# A helical minibinder against a Brassica Bet v I/major latex protein

The surface covered by the binder spanned helices, loops and several strand residues of a Bet v I/major latex protein domain-containing protein from Brassica. It mixed aliphatic and aromatic side chains with charged ones, many of them acidic. The binder had 64 residues, in two helices joined by a loop.

Target sequence: MGLSGVLHVEVEVKSPAEKFWVALGDGSPLVKVSAERIETVDLENKSMTYSIIGGEMLEYYKTFKGTITVTPKGGGSILKWSAEFEKTGHEIEDPHVIKDFAVKNFKEIDEYLLKQSSV

Starting binder: MTAKEILKKLYEEAQEYMREIMEEYKNKEISEEVVREFRRVRVKRFQVFEVYLSLKRAEREAEQ

Folding the sequences together gives this model.
């Protein structure tokens, strides 16, 4: 299948999993932004799946679903990000840029949480 | 302004927005408001990627 694909990455962060999960919104669909829909939430395993449902992304990807999972590791956490997607054409590259943005976003949130640890 | 410069500007604007959120909310408990802003940054970065893909498409068509 040349059009379907999966990307994934793991990022180790210093913040505890419970705290990081809250910063991701506990997977709550009540915190809404345009072009994105929360599909599933697994509160026990701190995992959520979202879909891209609007915008120009859909000109390039028929479907795009991201999954974020927060797992404790020592005093910090492992953030797992994956995406399942189907391209609209073979000329469309795999979405490594979105993967890199996810990594950047997790590190930014971790920085934010660490600055709040004394409060 | 070149296509690369436009893309760099959009990338930097999303990053600056995130820094502003982090500074504005540094002394507040995590709330729906903060979570909404973090999710908005993700959407802004999808938009940066959309522009990136449109520029790559234009480059391919110009090379033909």
């Amino acid at each position: 299948m040349g059009l379907s694909g999966v990307l994934h990455v793991e990022v180790e962060v210093k913040s505890p999993a419970e705290k990081f999960w809250v910063a991701l919104g506990d997977g709550s669909p009540l915190v809404k932004v345009s072009a994105e829909r929360i599909e599933t939430v697994d509160l026990e395993n701190k995992s959520m799946t979202y879909s891209i449902i609007g915008g120009e992304m859909l000109e390039y990807y028929k479907t795009f679903k991201g999954t974020i999972t927060v797992t404790p590791k020592g005093g910090g956490s492992i953030l797992k990000w994956s995406a399942e997607f189907e391209k609209t054409g073979h000329e469309i590259e795999d979405p490594h840029v979105i993967k890199d943005f996810a990594v950047k976003n997790f590190k930014e949130i971790d920085e934010y949480l660490l600055k709040q640890s004394s409060v | 302004m070149t296509a690369k410069e436009i893309l760099k500007k959009l990338y930097e604007e999303a990053q600056e927005y995130m820094r502003e959120i982090m500074e504005e909310y540094k002394n507040k408990e995590i709330s729906e408001e903060v979570v909404r802003e973090f999710r908005r940054v993700r959407v802004k970065r999808f938009q940066v990627f959309e522009v990136y893909l449109s520029l790559k498409r234009a480059e391919r068509e110009a090379e033909q």

All structures and binding outcomes described here were computed, not measured. Each variant was made from, and compared with, the best design so far, called the parent.

## 1. M18K/R39L

The predicted outcome for M18K/R39L was a large loss. No reliable pose emerged. In the parent, M18 on helix 1 had rested against target E108, while R39 on helix 2 had hydrogen-bonded to the backbone of target L24, S28 and V31. Leucine cannot make those side-chain bonds, although either edit could have been responsible.

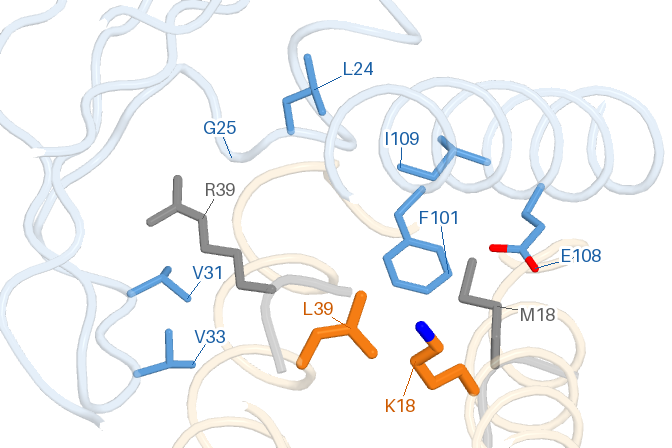
R39L and M18K, overlaid on the parent's pose near target L24, V31 and E108, with old side chains gray, new ones orange and target residues blue. Only one of the repeated predictions is pictured each time, with dashes for its possible hydrogen bonds; only those that persist from model to model count as bonds in the text.

## 2. Y11D/E32L/F46L

With Y11D/E32L/F46L, the binder was predicted to grip more tightly. D11 on helix 1 retained contact with target F101 and added a salt bridge to target K104. On helix 2, position 32 moved from target V31 to L30, and L46 kept target M57 but gave up Y50, I52 and I98. The new charge pairing may have helped, but no edit was isolated. This variant became the parent.

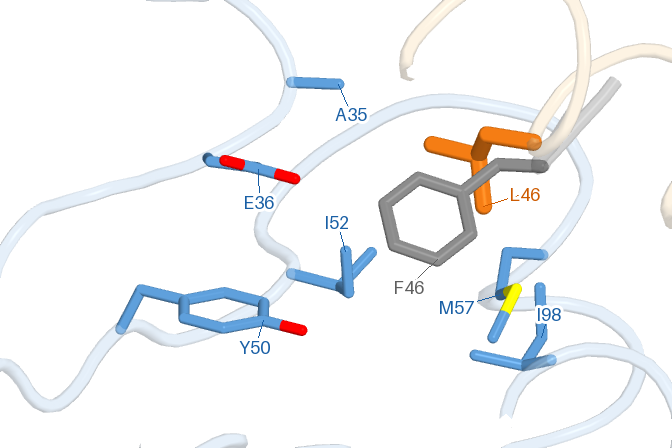
F46L beside target Y50, I52, M57 and I98.

## 3. S54R/R57K

S54R/R57K neither helped nor hurt predicted binding, so the parent stayed. Late in helix 2, R54 traded a backbone hydrogen bond with target Y60 for a salt bridge to target E56. K57 still touched Y60 but lost the bridge to target E59, so the changes may have cancelled.

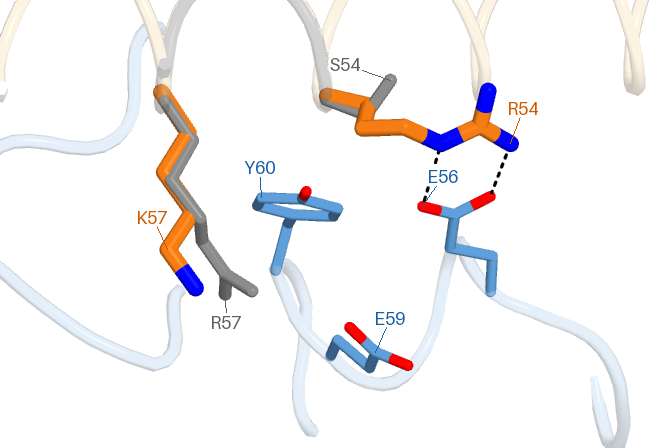
R57K and S54R near target E56, E59 and Y60.

## 4. R36P/R39K/F49I

Following R36P/R39K/F49I, the design was expected to bind far less tightly. The model could not place it reliably. In the parent, R36 had bonded to the backbone of target L30, R39 had paired with target D26 and E36, and F49 had lain against target M57, Y61, P95, V97 and I98. Proline may also have distorted helix 2.

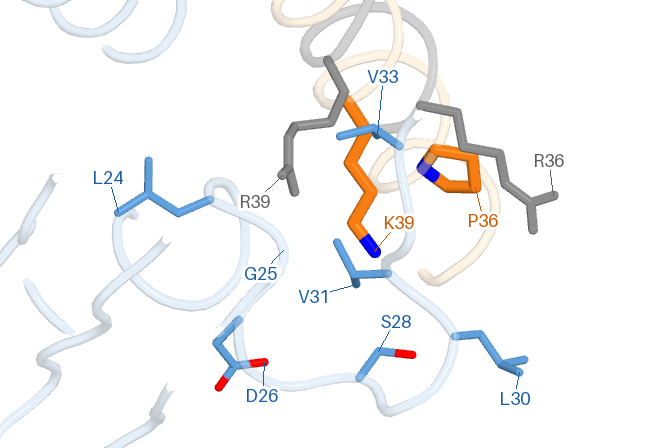
R39K and R36P near target D26, L30 and V31.

## 5. L7N/Y25S/K26Q

For L7N/Y25S/K26Q, the computed verdict was a large loss. None of the new residues held a steady contact. Binder K26 had only grazed the target, but L7 had covered target V97 and F101, and Y25 had leaned on target Y112. Small polar residues probably replaced these hydrophobic helix 1 contacts poorly.

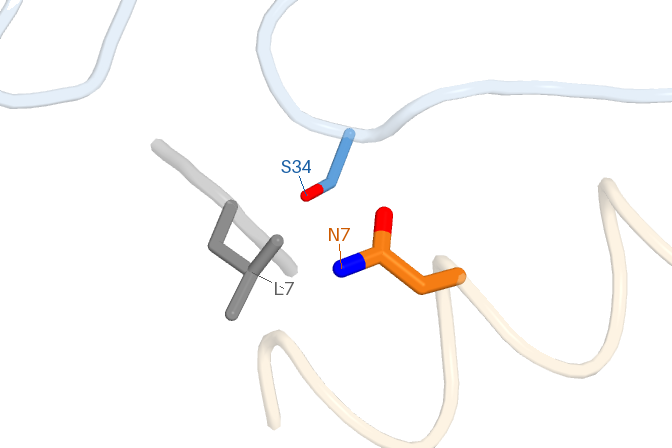
L7N near target S34, with the old binder overlaid on the new pose.

## 6. N27Q/K28Q/R36E

N27Q/K28Q/R36E was modelled as about equally effective and was not kept. In the binder's loop, position 27 lost a marginal contact with target V119, while Q28 preserved the backbone hydrogen bonds with target Y112 and Q116. Position 36 lost its bond to target L30, which therefore seemed dispensable here.

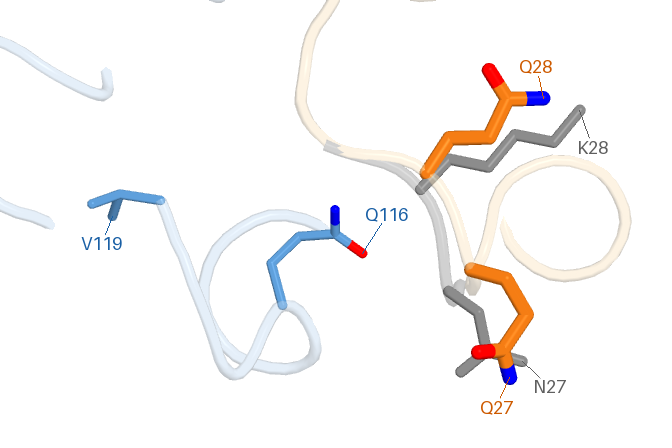
K28Q and N27Q near target Q116 and V119.

## 7. L7S/R45H/R57E

The computed outcome for L7S/R45H/R57E was a steep loss. Binder S7 let go of target V97 and F101. On helix 2, H45 still touched F101 but lost the salt bridge to target E108, and E57 hydrogen-bonded to target Y60 instead of pairing with E59. Removing two positive charges probably suited this acidic surface poorly.

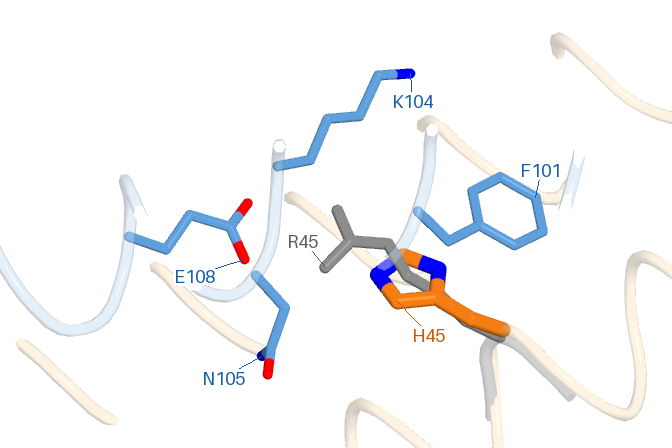
R45H among target F101, K104, N105 and E108.

## 8. Y25E/E29K/F49Y

Once Y25E/E29K/F49Y was made, the predicted grip was much looser. Binder Y49 kept the phenylalanine's contacts and added a hydrogen bond to target Y61, while K29 in the loop remained peripheral. E25 still touched target Y112, but binder positions 25 and 28 both lost their backbone bonds with it, a possible source of the loss.

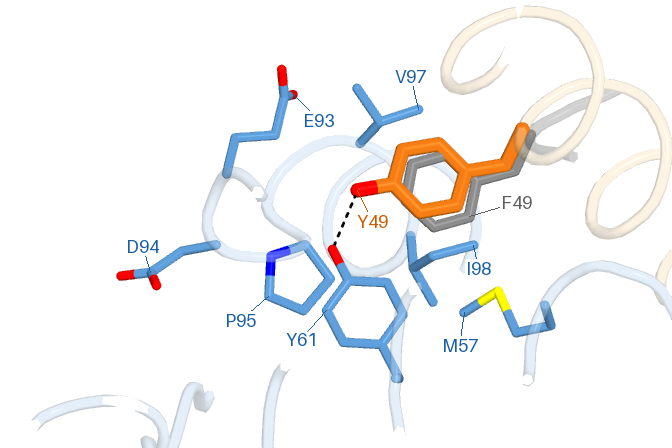
F49Y among target M57, Y61, P95, V97 and I98.

## 9. D11E/Q15W/R39M

D11E/Q15W/R39M badly hurt predicted binding. The pose shifted, and no edited residue made a lasting contact. Binder Q15 had been marginal, but D11 had paired with target K104, and R39 with target D26 and E36. Losing these salt bridges could have been either a cause or a consequence of the shift.

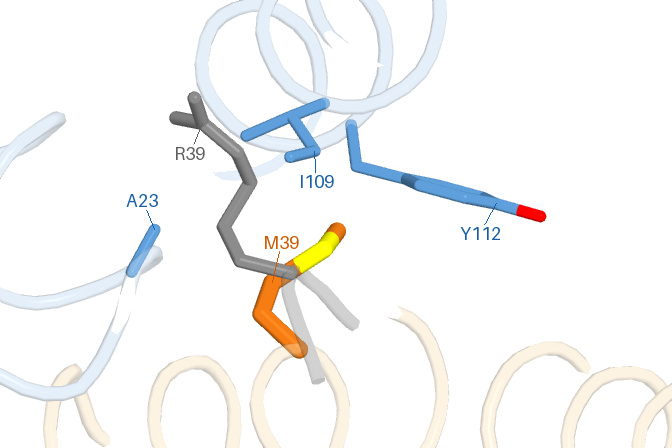
R39M near target A23, I109 and Y112, with the old binder overlaid on the new pose.

## 10. K26M/R45K/F49L

Following K26M/R45K/F49L, predicted binding fell sharply. No dependable pose was found. Binder K26 had contributed little contact, whereas R45 had touched target F101 and paired with E108, and F49 had filled a hydrophobic patch. Lysine lacks arginine's broad guanidinium group and leucine lacks the ring, so matching charge or hydrophobicity may have been insufficient.

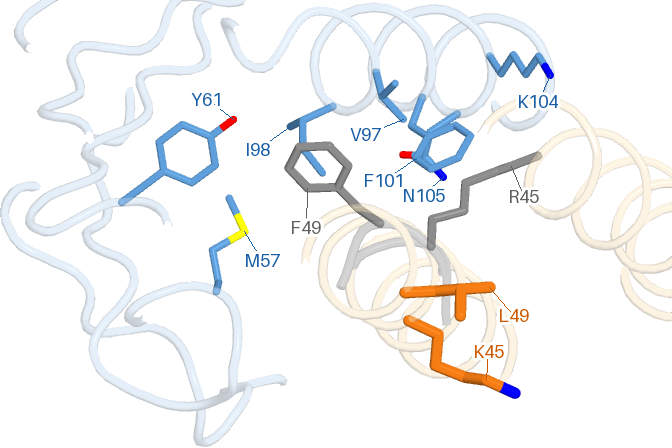
F49L and R45K, overlaid on the parent's pose near target M57, I98 and F101.

## 11. L32F/L53T/R60H

The modelled verdict on L32F/L53T/R60H was a large loss. Binder F32 reached target V31 as well as L30, and T53 stayed against target Y60. However, H60 lost contact with target E91, and unedited binder Y52 lost target E93, suggesting that the far end of helix 2 had loosened.

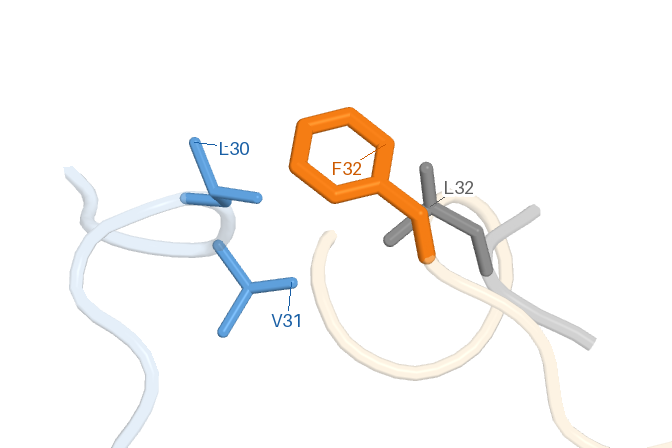
L32F beside target L30 and V31.

## 12. I30P/R42W

I30P/R42W was predicted to bind about as well as the parent, which was retained. In the loop, P30 kept target Y112 and L113 but lost V22 and A23. On helix 2, W42 gave up salt bridges to target D26 and E36, hydrogen-bonded to E36, and reached target I98, F101, A102 and N105. The new packing may have offset those losses.

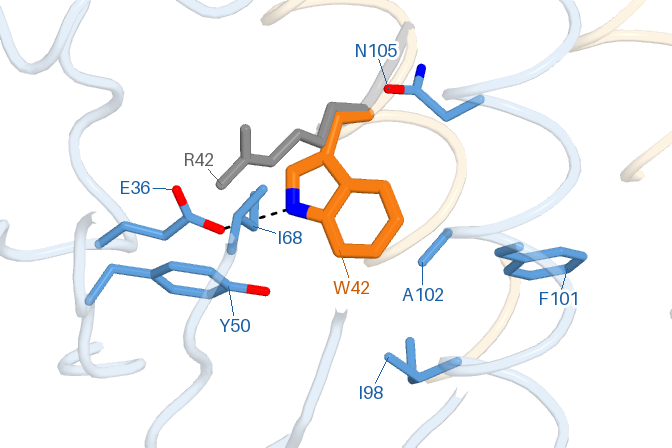
R42W among target E36, I98, F101, A102 and N105.

## 13. E29V/V35L/L53A

The predicted result of E29V/V35L/L53A was a heavy loss. Its placement was too uncertain to reveal contacts. Binder E29 had been peripheral, while V35 had fitted against target A23 and V31, and L53 against target Y60. Crowding at 35 or lost packing at 53 was plausible.

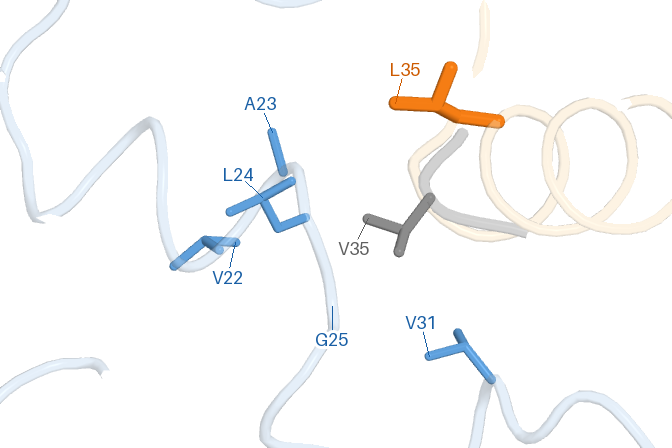
V35L, overlaid on the parent's pose near target A23 and V31.

## 14. Q15Y/I30Y/F49V

With Q15Y/I30Y/F49V, the binder was expected to hold far more loosely. Y15 reached target E108, and Y30 bonded to the backbone of target V22 and A23 but left Y112 and L113. V49 kept target M57 and I98 and gained F101, but lost Y61, P95 and V97. The additions apparently could not replace the lost hydrophobic contacts.

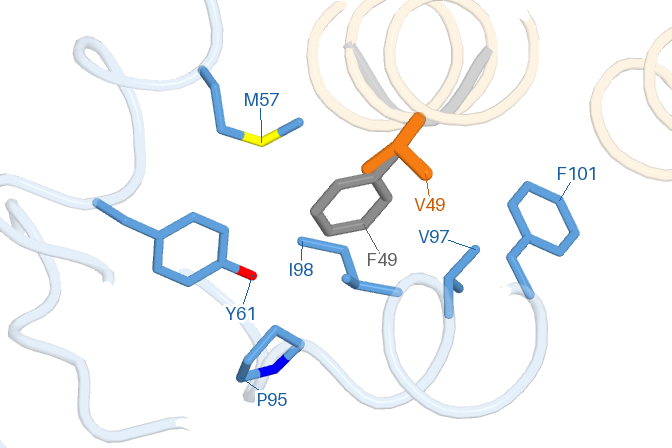
F49V among target M57, Y61, I98 and F101.

## 15. R39E/R45Y/Y52F

R39E/R45Y/Y52F greatly weakened predicted binding. Binder E39 paired with target K32 but lost both acidic partners and sat near the like charge of target E36. Y45 reduced the salt bridge with target E108 to a hydrogen bond, and F52 lacked the hydroxyl that had bonded to target E93. Poorer charge matching was a likely contributor.

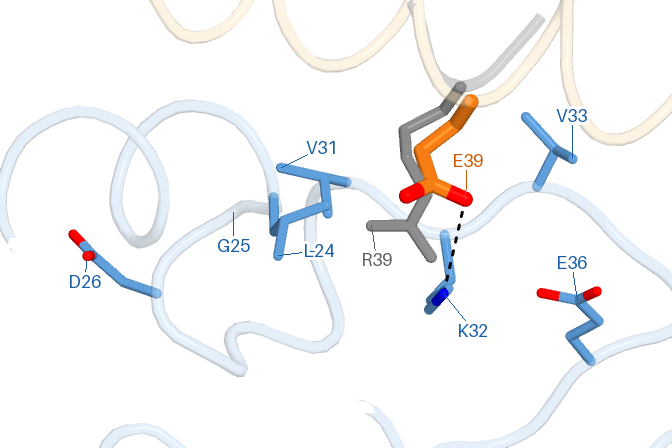
R39E near target D26, K32 and E36.

## 16. F38M/F49Y

Following F38M/F49Y, predicted binding stayed about level, and the parent stood. M38 on helix 2 kept target Y112 but lost I109. Y49 again preserved the ring's contacts and bonded to target Y61. This suggested that the loss in variant 8 had come from Y25E, E29K or both.

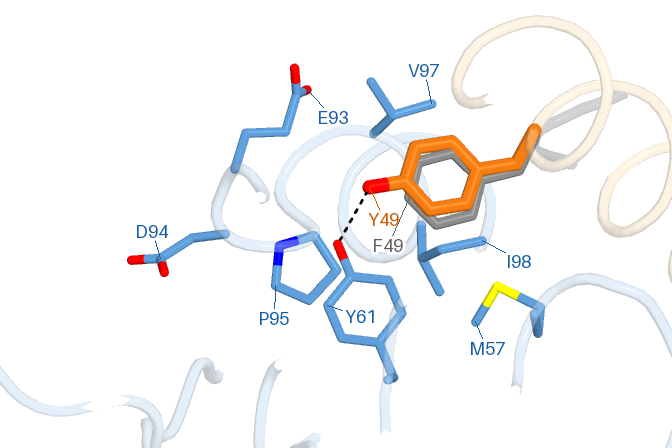
F49Y beside target M57, Y61, P95 and I98.

## 17. D11Y/M22F/K28L

For D11Y/M22F/K28L, the prediction was a large loss. Binder Y11 touched target F101 and K104 but lacked the salt bridge. F22 exchanged target E111 for K115, binder Y25 lost its packing with target Y112, and L28 kept only the backbone bond with target Q116. The rigid ring at 22 may have disturbed the fit around Y112.

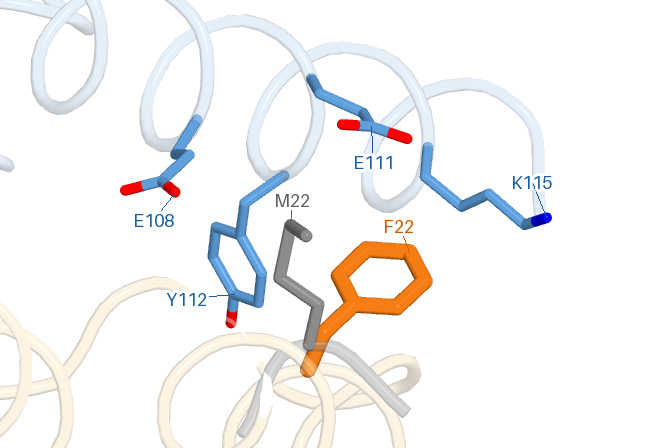
M22F near target E111, Y112 and K115.

## 18. M18S/M22I

M18S/M22I was predicted to be a stronger binder than the parent. On helix 1, S18 added a hydrogen bond to target E108, while I22 kept target E111 and Y112 and also reached E108. Binder Y25 lost its backbone bond with Y112, but E29 gained one, N27 bonded backbone to backbone with target K115, and I30 reached target K19. The shorter side chains may together have let the helix and loop settle closer. Both edits were kept.

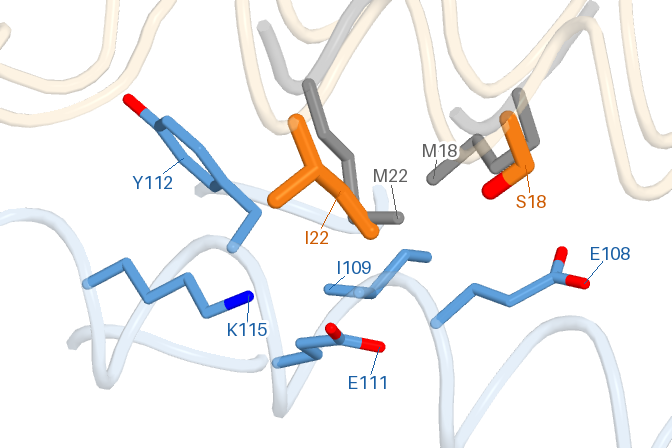
M22I and M18S near target E108, E111 and Y112.

## What the predictions favored

Variant 18 was the best design overall. It carried Y11D/M18S/M22I/E32L/F46L and was predicted to bind far better than the start, with a confidently modelled interface.

Final binder: MTAKEILKKLDEEAQEYSREIIEEYKNKEISLEVVREFRRVRVKRLQVFEVYLSLKRAEREAEQ

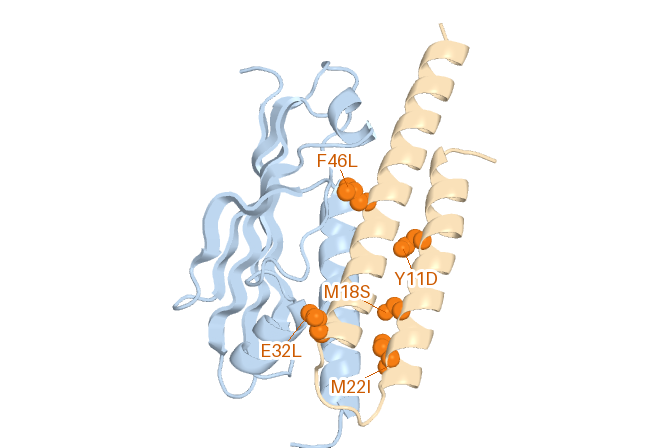
The final complex, with the target pale blue, the binder pale orange and side chains that differ from the start as orange spheres.

Because edits came in groups, the preferences at individual positions remained inferences. The predictions favored an aromatic ring at binder position 49, either phenylalanine or tyrosine, against target M57, Y61, P95, V97 and I98. They also favored hydrophobic L7 against target V97 and F101, and binder Y25 and the adjoining loop around target Y112. Compact S18 and I22 suited the target helix bearing E108.

The favored charges were arginine at binder positions 39 and 45, facing target D26 and E108, and aspartate at 11, facing target K104. Binder positions 27, 28, 38, 42 and 54 accepted the replacements tried in at least one variant, without a predicted gain. The changes to avoid were those found only in much weaker predicted binders, notably replacing R39 or R45, removing the ring at 25 or 49, making position 7 polar, or shrinking L53.